Mutations in a nanobody designed against toxin Y4kP

The target was the bacterial toxin Y4kP: MQVKWTAKAVADLQAIRRHIEQDKALAARKLVLRIIRLIEEDLTHQPGMGRPGRKQGTRELVISGTPYFVPYLVRGSQLVIIRVLHGAMQWPAEPGNVEG

The starting binder was this nanobody, numbered sequentially along its chain: QVKLEESGGGLVQAGRSLRLSCAASEHISSLFRMGWFRQAPGKERESVAVIIIPIDITSYADSVKGRFTISRDNAKKTLYLQMNSLKPEDTAVYYCAAANPENTGKWSWGQGTQVTVSS

Backbone model:
């Protein structure tokens, strides 16, 4: 499958990568790389492996051992990565904030 | 699609250095990934160094760690590979590659530049 990252999903990766403390920065680097690899290597081959998403028509990939999850959808042969969220973050957002 | 043009290859003695350049047709900041790959005769193309642009994370093949450095100049739309302590095993055609956010699993390729390292 072809993988498309929304602008918001790219920004979420950037936010995870940024940390105040150096040891947290190293863990964030490992996490971001793991998320990208899991999507590109596993989710593309099994697009149904995520759970049914909170937003209708979406699925959510839970990142094992972390509080993070990835809302995504399948559009034909395209896998669209909507966001990369910490489980404590609001999702779906207020109606004016939902964009792909 | 992004167009890529490599330069800086050539013949060099083992132990010496080369710097490869890759000119991109669009701003590097609009890309998801860029990297350098190489292919020796009769072998498959292999990753040498890759940078994930939005998060500024680099990775290197084990065979080049500590010797090669990937870098970029956004203003010049140029990606670099600094190759130090070259070995005959580094002899290959070196390719610049890039992927955009619309299809992060698909690479666009340059035409390649030959690097030959003599004993």
């Amino acid at each position: 499958m072809q993988v498309k990252w929304t602008a918001k999903a790219v920004a979420d990766l950037q936010a995870i990568r940024r940390h105040i403390e150096q040891d947290k920065a190293l863990a964030a680097r490992k996490l971001v790389l793991r998320i990208i690899r899991l999507i590109e290597e596993d989710l593309t081959h099994q697009p149904g492996m995520g759970r049914p998403g909170r937003k209708q028509g979406t699925r959510e990939l839970v990142i094992s051992g972390t509080p993070y999850f990835v809302p995504y959808l399948v559009r034909g042969s395209q896998l669209v990565i909507i966001r990369v969220l910490h489980g404590a973050m609001q999702w779906p957002a207020e109606p004016g904030n939902v964009e792909g | 699609q992004v167009k890529l043009e490599e330069s800086g290859g050539g013949l060099v003695q083992a132990g010496r250095s080369l710097r490869l350049s890759c000119a991109a047709s669009e701003h590097i900041s609009s890309l998801f990934r860029m990297g350098w790959f190489r292919q020796a005769p009769g072998k498959e193309r292999e990753s040498v160094a890759v940078i994930i642009i939005p998060i500024d994370i680099t990775s290197y093949a084990d065979s080049v760690k500590g010797r090669f450095t990937i870098s970029r100049d956004n203003a010049k739309k140029t990606l670099y590979l600094q190759m130090n302590s070259l070995k005959p095993e580094d002899t290959a055609v070196y390719y610049c590659a890039a992927a955009n956010p619309e299809n992060t699993g698909k690479w666009s390729w340059g035409q390649g530049t030959q690097v030959t390292v003599s004993s």

All structures and effects on binding described here came from computation, and none was measured.

The first candidate had tryptophan in place of the binder's Ile55, a CDR2 residue that lay against Leu13, Gln14, Arg17 and Val32 on the target's helices. It scored below the starting design, which remained the working design. The calculation could not place the variant reliably on the target, so the larger ring may have been hard to accommodate with the rest of the binder as it then stood.

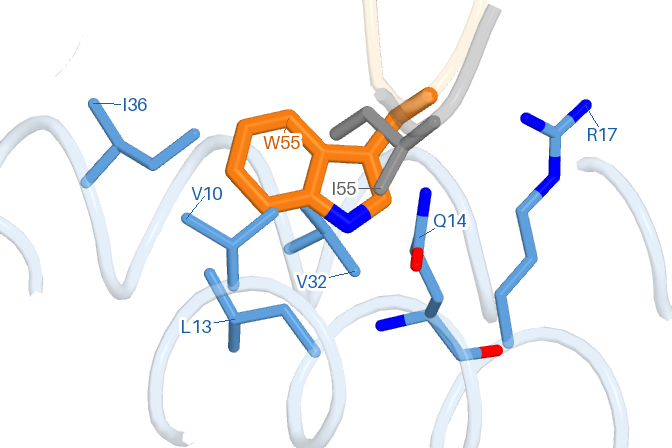
Tryptophan (orange) in place of Ile55 (gray), with target residues including Leu13, Gln14, Arg17 and Val32 (blue). In every panel, a dashed line is a polar contact in that particular model; the description keeps to bonds found in a majority of the models.

The second candidate combined arginine in place of Ile57, phenylalanine in place of Glu102 and serine in place of Asn103. Ile57 had touched the target's Arg17, Arg29 and Leu33, while in CDR3 Glu102 had formed a salt bridge with target Lys4 and Asn103 had touched target Gln2. The combination was disfavored by the calculation. No dependable binding geometry emerged; repulsion between Arg57 and the target's arginines was one possible cause.

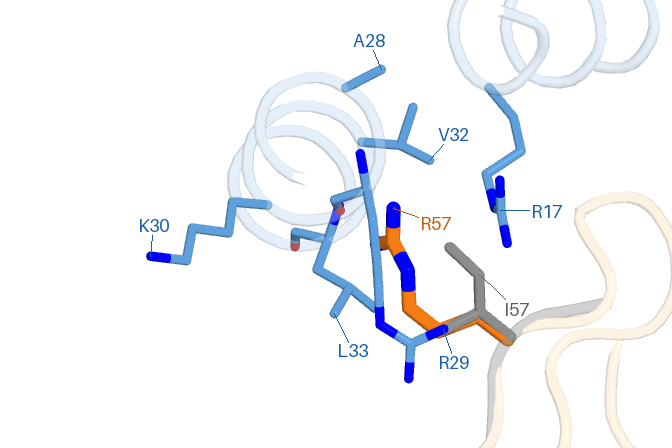
Arginine in place of Ile57, overlaid on the earlier pose near target Arg17, Arg29 and Leu33.

Next came proline in place of Thr104, which had made a backbone-to-backbone hydrogen bond with target Val3, rested against target Trp5 and hydrogen-bonded to target Glu40. The mutation was predicted to be damaging, and the binder's position became uncertain. Proline has neither an amide hydrogen nor a hydroxyl, so it probably disrupted both the pairing with the target's strand and the bond to Glu40.

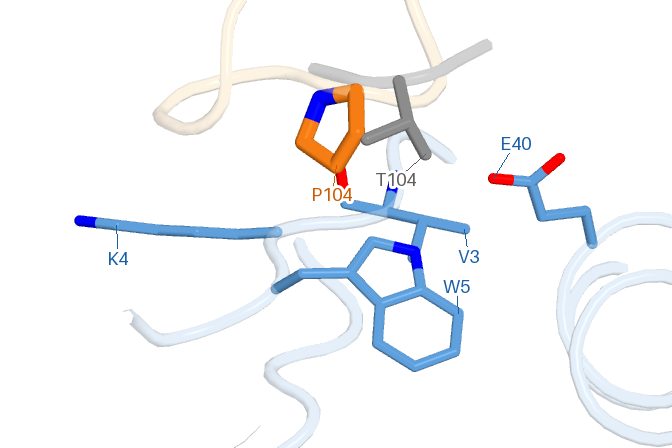
Proline in place of Thr104, beside target Val3, Lys4, Trp5 and Glu40.

The fourth candidate carried phenylalanine in place of Ile52, aspartate in place of Glu102 and tyrosine in place of Asn103. The original residues had contacted target Ile36, Lys4 and Gln2, respectively. It scored below the working design. Aspartate preserved the negative charge with a shorter reach, but without a trustworthy model of the complex, the contacts could not explain the loss.

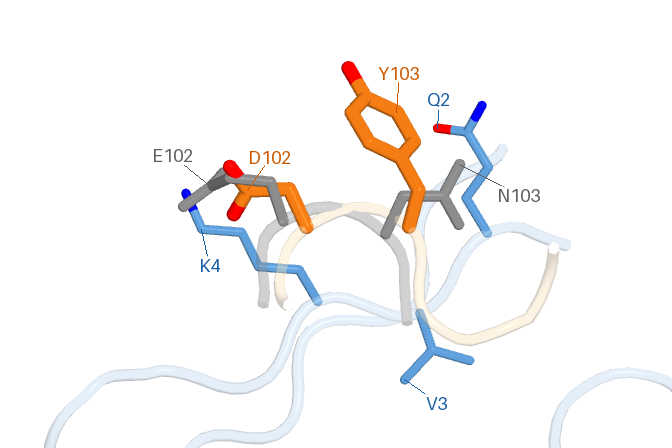
Aspartate in place of Glu102 and tyrosine in place of Asn103, with target Gln2, Val3 and Lys4.

Tyrosine in place of Ile55 was then tried with histidine in place of Glu102 and glutamate in place of Asn103. These positions had met the target's helical patch around Leu13 and Val32, its Lys4 and its Gln2. The calculation disfavored the set and found no convincing arrangement of the two proteins. Either the added bulk in CDR2 or the relocated charge in CDR3 could have contributed.

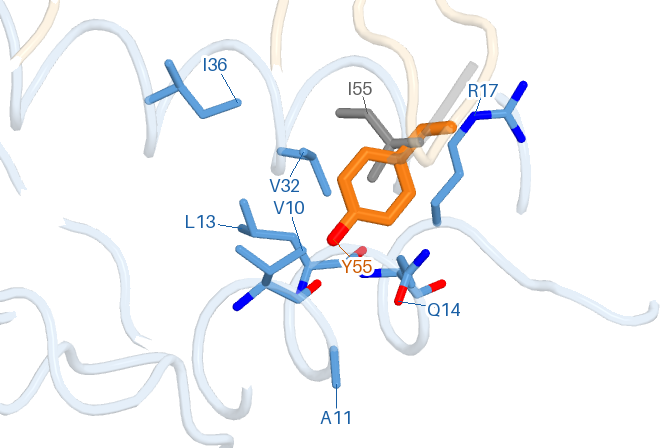
Tyrosine in place of Ile55, superimposed on the earlier pose among target Leu13, Gln14, Arg17 and Val32.

Another candidate had tyrosine in place of Pro54, leucine in place of Ile57 and valine in place of Pro101. Pro54 had touched target Val10 and Gln14, with a hydrogen bond from its backbone to the latter. Ile57 had lain against target Arg17, Arg29 and Leu33, and Pro101 had paired with the backbone of target Trp5. Together the mutations were predicted to be damaging. The new contacts were unresolved, but removing the prolines may have loosened both binding loops.

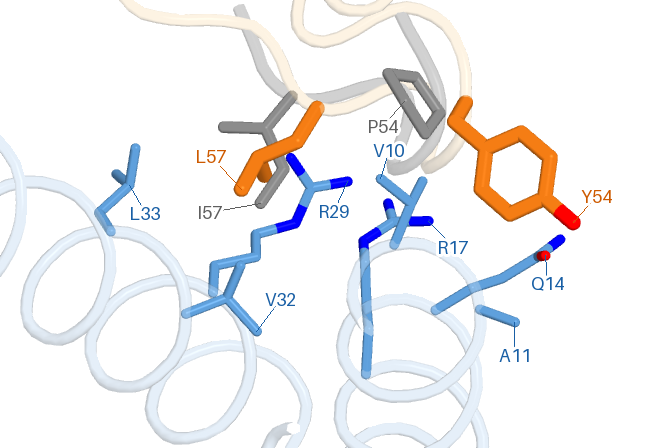
Leucine in place of Ile57 and tyrosine in place of Pro54, near target Val10, Gln14, Arg29 and Leu33.

The seventh candidate introduced threonine in place of Ile52, leucine in place of Pro101 and glutamine in place of Glu102, where the binder had contacted target Ile36, Trp5 and Lys4. It scored below the working design and had no well-defined placement. The smaller, more polar threonine may have covered Ile36 poorly, although its effect was not isolated.

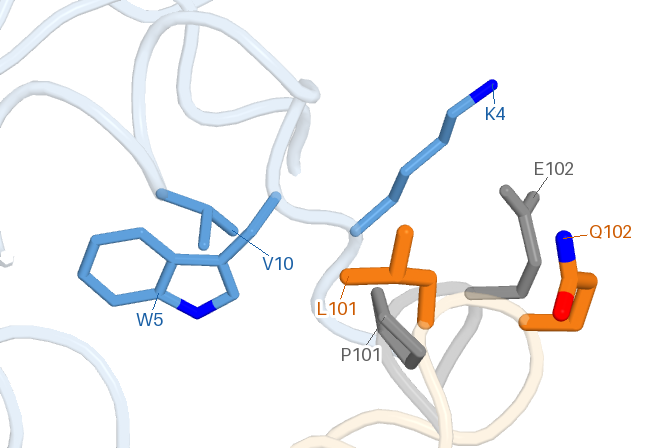
Leucine in place of Pro101 and glutamine in place of Glu102, overlaid on the earlier pose with target Lys4, Trp5 and Val10.

Alanine in place of Ile52, tyrosine in place of Ile55 and glutamine in place of Pro101 followed. The isoleucines had covered helical target residues including Leu13, Val32 and Ile36, and the proline had bonded to the backbone of target Trp5. This candidate was disfavored, and its interface could not be modelled with confidence. Lost hydrophobic contact at position 52 and a more flexible CDR3 were both plausible reasons.

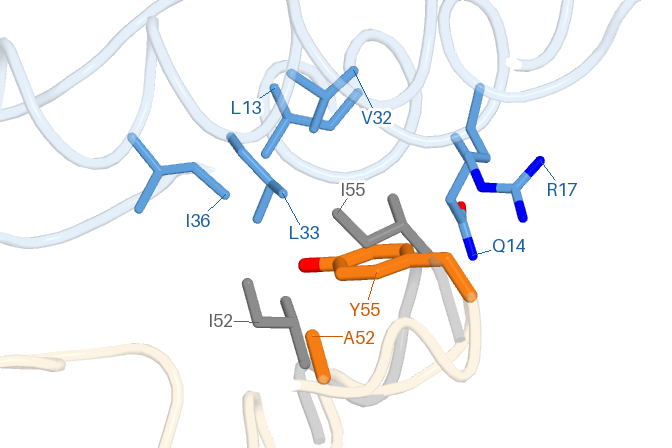
Tyrosine in place of Ile55 and alanine in place of Ile52, set on the earlier pose near target Leu13, Val32, Leu33 and Ile36.

The ninth candidate had glycine in place of Arg33, methionine in place of Ile57 and glycine in place of Pro101. Arg33, in CDR1, had formed a salt bridge with target Glu40; Ile57 had touched target Arg17, Arg29 and Leu33; and Pro101 had bonded to target Trp5. The changes were predicted to be damaging. No reliable complex resulted, perhaps because the salt bridge was removed while glycine gave the loops more freedom.

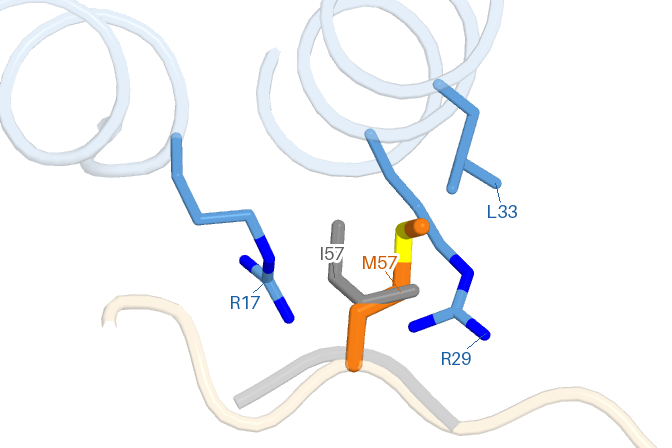
Methionine in place of Ile57, superimposed on the earlier pose with target Arg17, Arg29 and Leu33.

Serine in place of Glu102 was tested alone, replacing the side chain that had lain along target Lys4 and paired with its charge. The mutation was favored by the calculation and entered the working design. Ser102 only grazed target Val3, Lys4 and Gln78, so new contacts did not explain the gain. Exposed salt bridges often contribute little once the cost of displacing water is paid, and this one appeared dispensable.

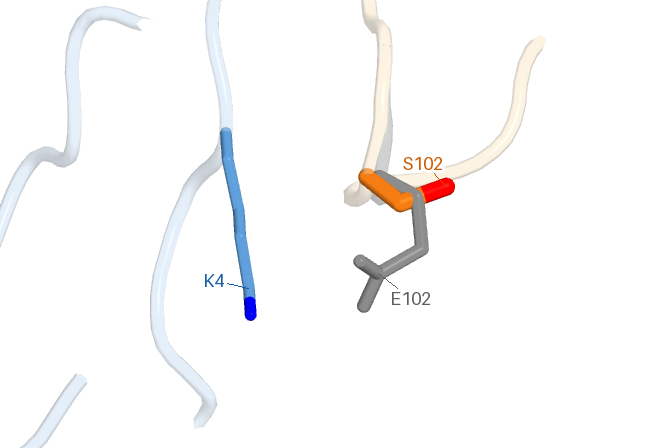
Serine in place of Glu102, beside target Lys4.

Onto this design went tyrosine in place of Phe32, leucine in place of Ile52 and methionine in place of Thr104. Phe32 had touched target Trp5, Ile52 had touched target Ile36, and Thr104 had engaged target Val3, Trp5 and Glu40. The candidate scored far below the working design, with no credible placement. Methionine could not supply threonine's hydroxyl to Glu40, which may have accounted for part of the decline.

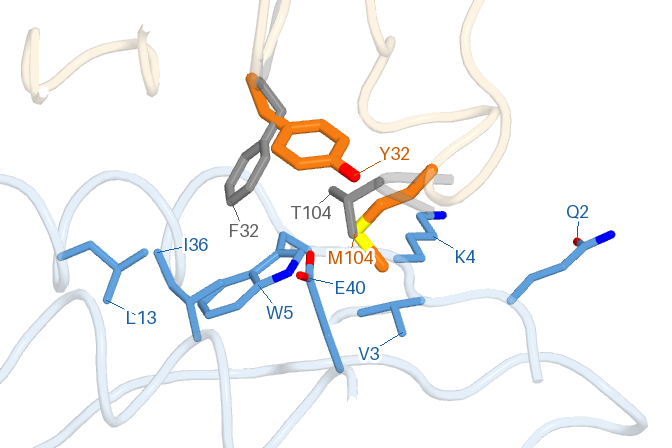
Methionine in place of Thr104 and tyrosine in place of Phe32, overlaid on the earlier pose near target Val3, Trp5, Ile36 and Glu40.

The twelfth candidate combined leucine in place of Pro54, tyrosine in place of Thr58 and threonine in place of Asn103. Pro54 had met target Val10 and Gln14, the backbone of Thr58 had hydrogen-bonded to target Arg29, and Asn103 had touched target Gln2. The calculation strongly disfavored it. Its contacts remained uncertain, though a reshaped CDR2 could have misaligned the loop's backbone hydrogen bonds.

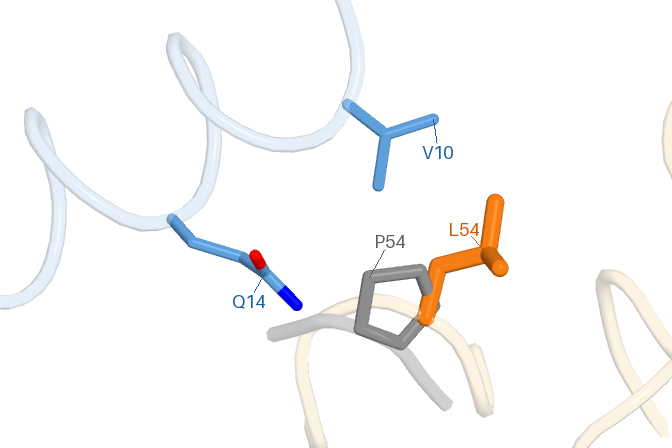
Leucine in place of Pro54, with target Val10 and Gln14.

Leucine in place of Pro54 was also tried with glycine in place of Pro101 and asparagine in place of Ser102. The prolines had contacted target Val10, Gln14 and Trp5, while the serine had brushed the target around Lys4. This set was predicted to be highly damaging and gave no settled binding geometry. As before, losing both prolines may have removed useful stiffness.

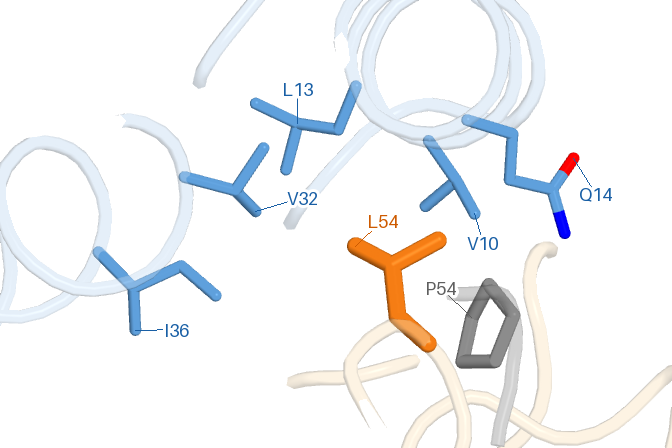
Leucine in place of Pro54, near target Val10, Leu13, Gln14, Val32 and Ile36.

The fourteenth candidate had tyrosine in place of Ile52, serine in place of Gly105 and tyrosine in place of Trp107. Ile52 had rested on target Ile36, whereas the two CDR3 residues had made no lasting contact. It scored above the working design, and all three mutations were kept. Tyr52 reached target Leu33 as well as Ile36, and Ser105 touched target Val3 and hydrogen-bonded to the backbone of target Met1. Tyr107 made no steady contact. Elsewhere, the binder's Phe32 gained contact with target Val10 and Leu13, and its Asn103 bonded to the backbone of target Val3. Broader coverage of the helices and added bonding at the target's N terminus probably helped, but the contributions could not be separated.

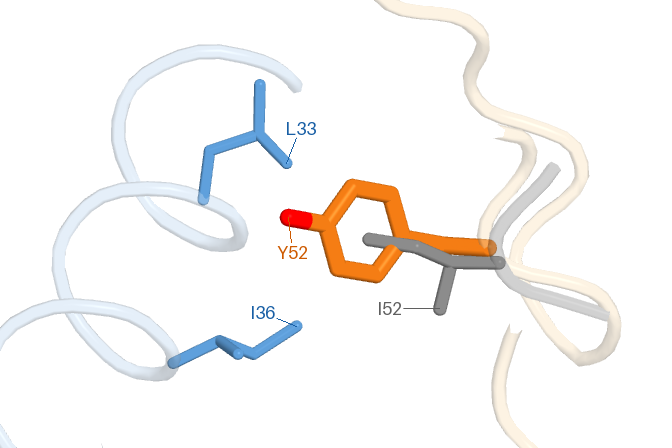
Tyrosine in place of Ile52, beside target Leu33 and Ile36.

The next candidate carried leucine in place of Ile28, tryptophan in place of Ile55 and alanine in place of Ser59. Ile28 had made no persistent contact, Ile55 had lain against target Leu13, Gln14, Arg17 and Val32, and Ser59 had skimmed target Arg29. The set was predicted to be highly advantageous and was carried forward whole. Trp55 spread across target Trp5, Val10, Leu13, Gln14, Val32 and Ile36. Its side chain hydrogen-bonded to the backbone of target Val10, and its own backbone to target Arg17. Leu28 remained without a steady partner, and Ala59 only grazed target Arg37. The binder's Phe32 gave up target Val10, Leu13 and Ile36 and came against target Glu40.

The indole, offering both a broad hydrophobic face and a hydrogen bond donor, was the likeliest source of the gain. Yet the same mutation alone had been disfavored in the starting design, so any benefit apparently depended on the earlier mutations or on the two that accompanied it.

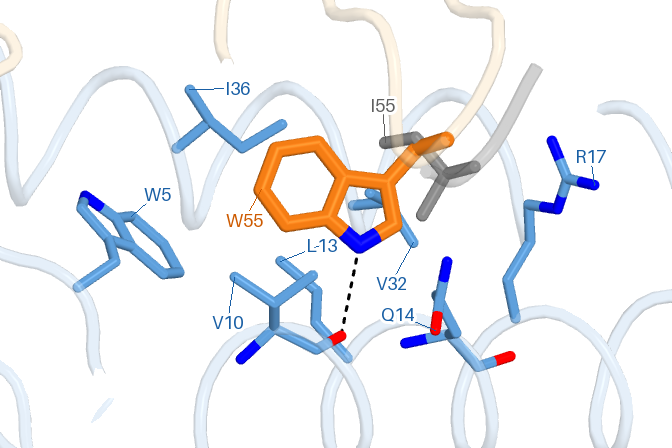
Tryptophan in place of Ile55, among target Trp5, Val10, Leu13, Gln14, Arg17, Val32 and Ile36.

Leucine in place of Pro54, isoleucine in place of Pro101 and leucine in place of Asn103 were then combined. Pro54 had touched target Val10 and bonded to target Gln14, Pro101 had paired with target Trp5, and Asn103 had touched target Gln2. The candidate scored far below the working design. Both leucines preserved those contacts, and the backbone of binder Asp56 gained a bond to target Arg17. However, Ile101 lost steady contact, and the binder's Thr104 and Ser105 lost their bonds to the backbone of target Val3 and Met1. This suggested that CDR3 had loosened from the target's strand.

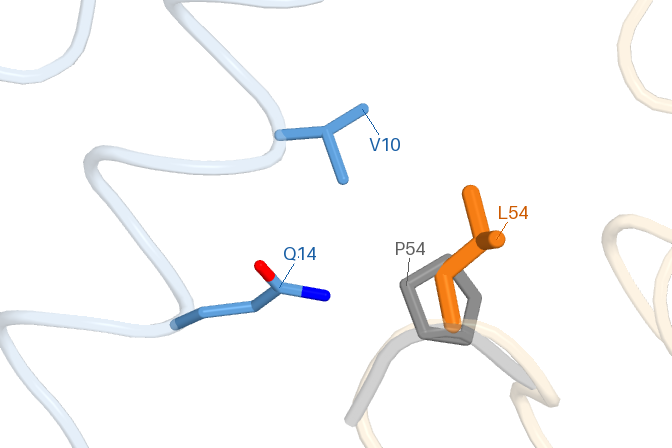
Leucine in place of Pro54, next to target Val10 and Gln14.

A further candidate had glutamine in place of Phe32, isoleucine in place of Thr58 and leucine in place of Pro101. Phe32 had lain against target Trp5 and Glu40, while the backbones of Thr58 and Pro101 had bonded to target Arg29 and Trp5. It was disfavored by the calculation. Both backbone bonds survived and Leu101 added contact with Trp5, whereas Gln32 exchanged aromatic packing for a hydrogen bond to Glu40. That exchange, or the loss of proline's rigidity, may have outweighed the added contact.

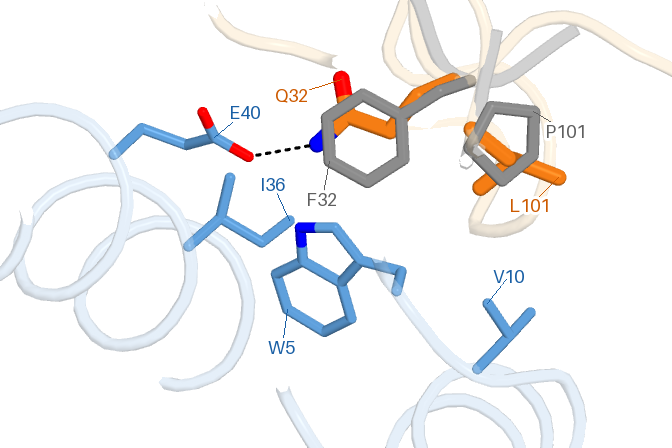
Leucine in place of Pro101 and glutamine in place of Phe32, with target Trp5, Val10, Ile36 and Glu40.

The best design overall was the fifteenth candidate, which had acquired Leu28, Tyr52, Trp55, Ala59, Ser102, Ser105 and Tyr107. It scored far above the starting design, and its interface was predicted with confidence.

Its sequence was: QVKLEESGGGLVQAGRSLRLSCAASEHLSSLFRMGWFRQAPGKERESVAVIYIPWDITAYADSVKGRFTISRDNAKKTLYLQMNSLKPEDTAVYYCAAANPSNTSKYSWGQGTQVTVSS

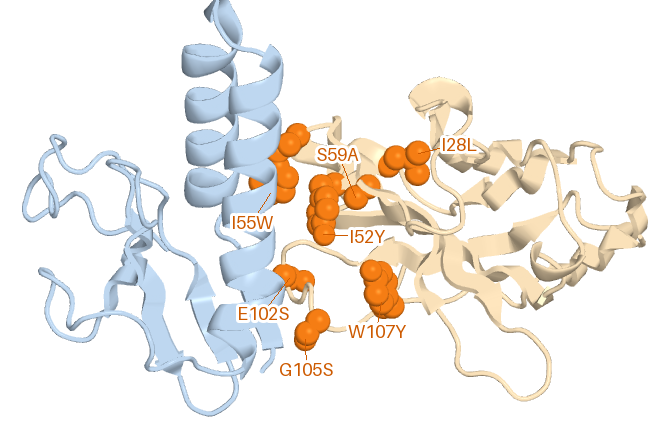
The whole final complex, with the target pale blue, the binder pale orange and the side chains that differ from the start as orange spheres.

Against this target, the predictions favored a binder that covered the helices with CDR2 and paired with the N-terminal strand through CDR3. On the helices, they favored aromatic side chains in combination: Tyr52 over target Leu33 and Ile36, and Trp55 on the patch around target Val10, Leu13 and Val32. The binder's rigid Pro54 and hydrophobic Ile57 flanked Trp55, and its Thr58 backbone held target Arg29. Along the strand, the preferred binder had proline at 101, a small neutral serine at 102, asparagine at 103 against target Gln2, and small hydroxyl side chains at 104 and 105 for target Glu40 and Met1. In CDR1, it kept aromatic Phe32 against target Trp5 and positively charged Arg33 opposite target Glu40.

The predictions argued against proline at binder position 104 and against tryptophan at 55 without supporting changes. They also disfavored every candidate that replaced Pro54, Ile57 or Pro101, although none of these was changed alone.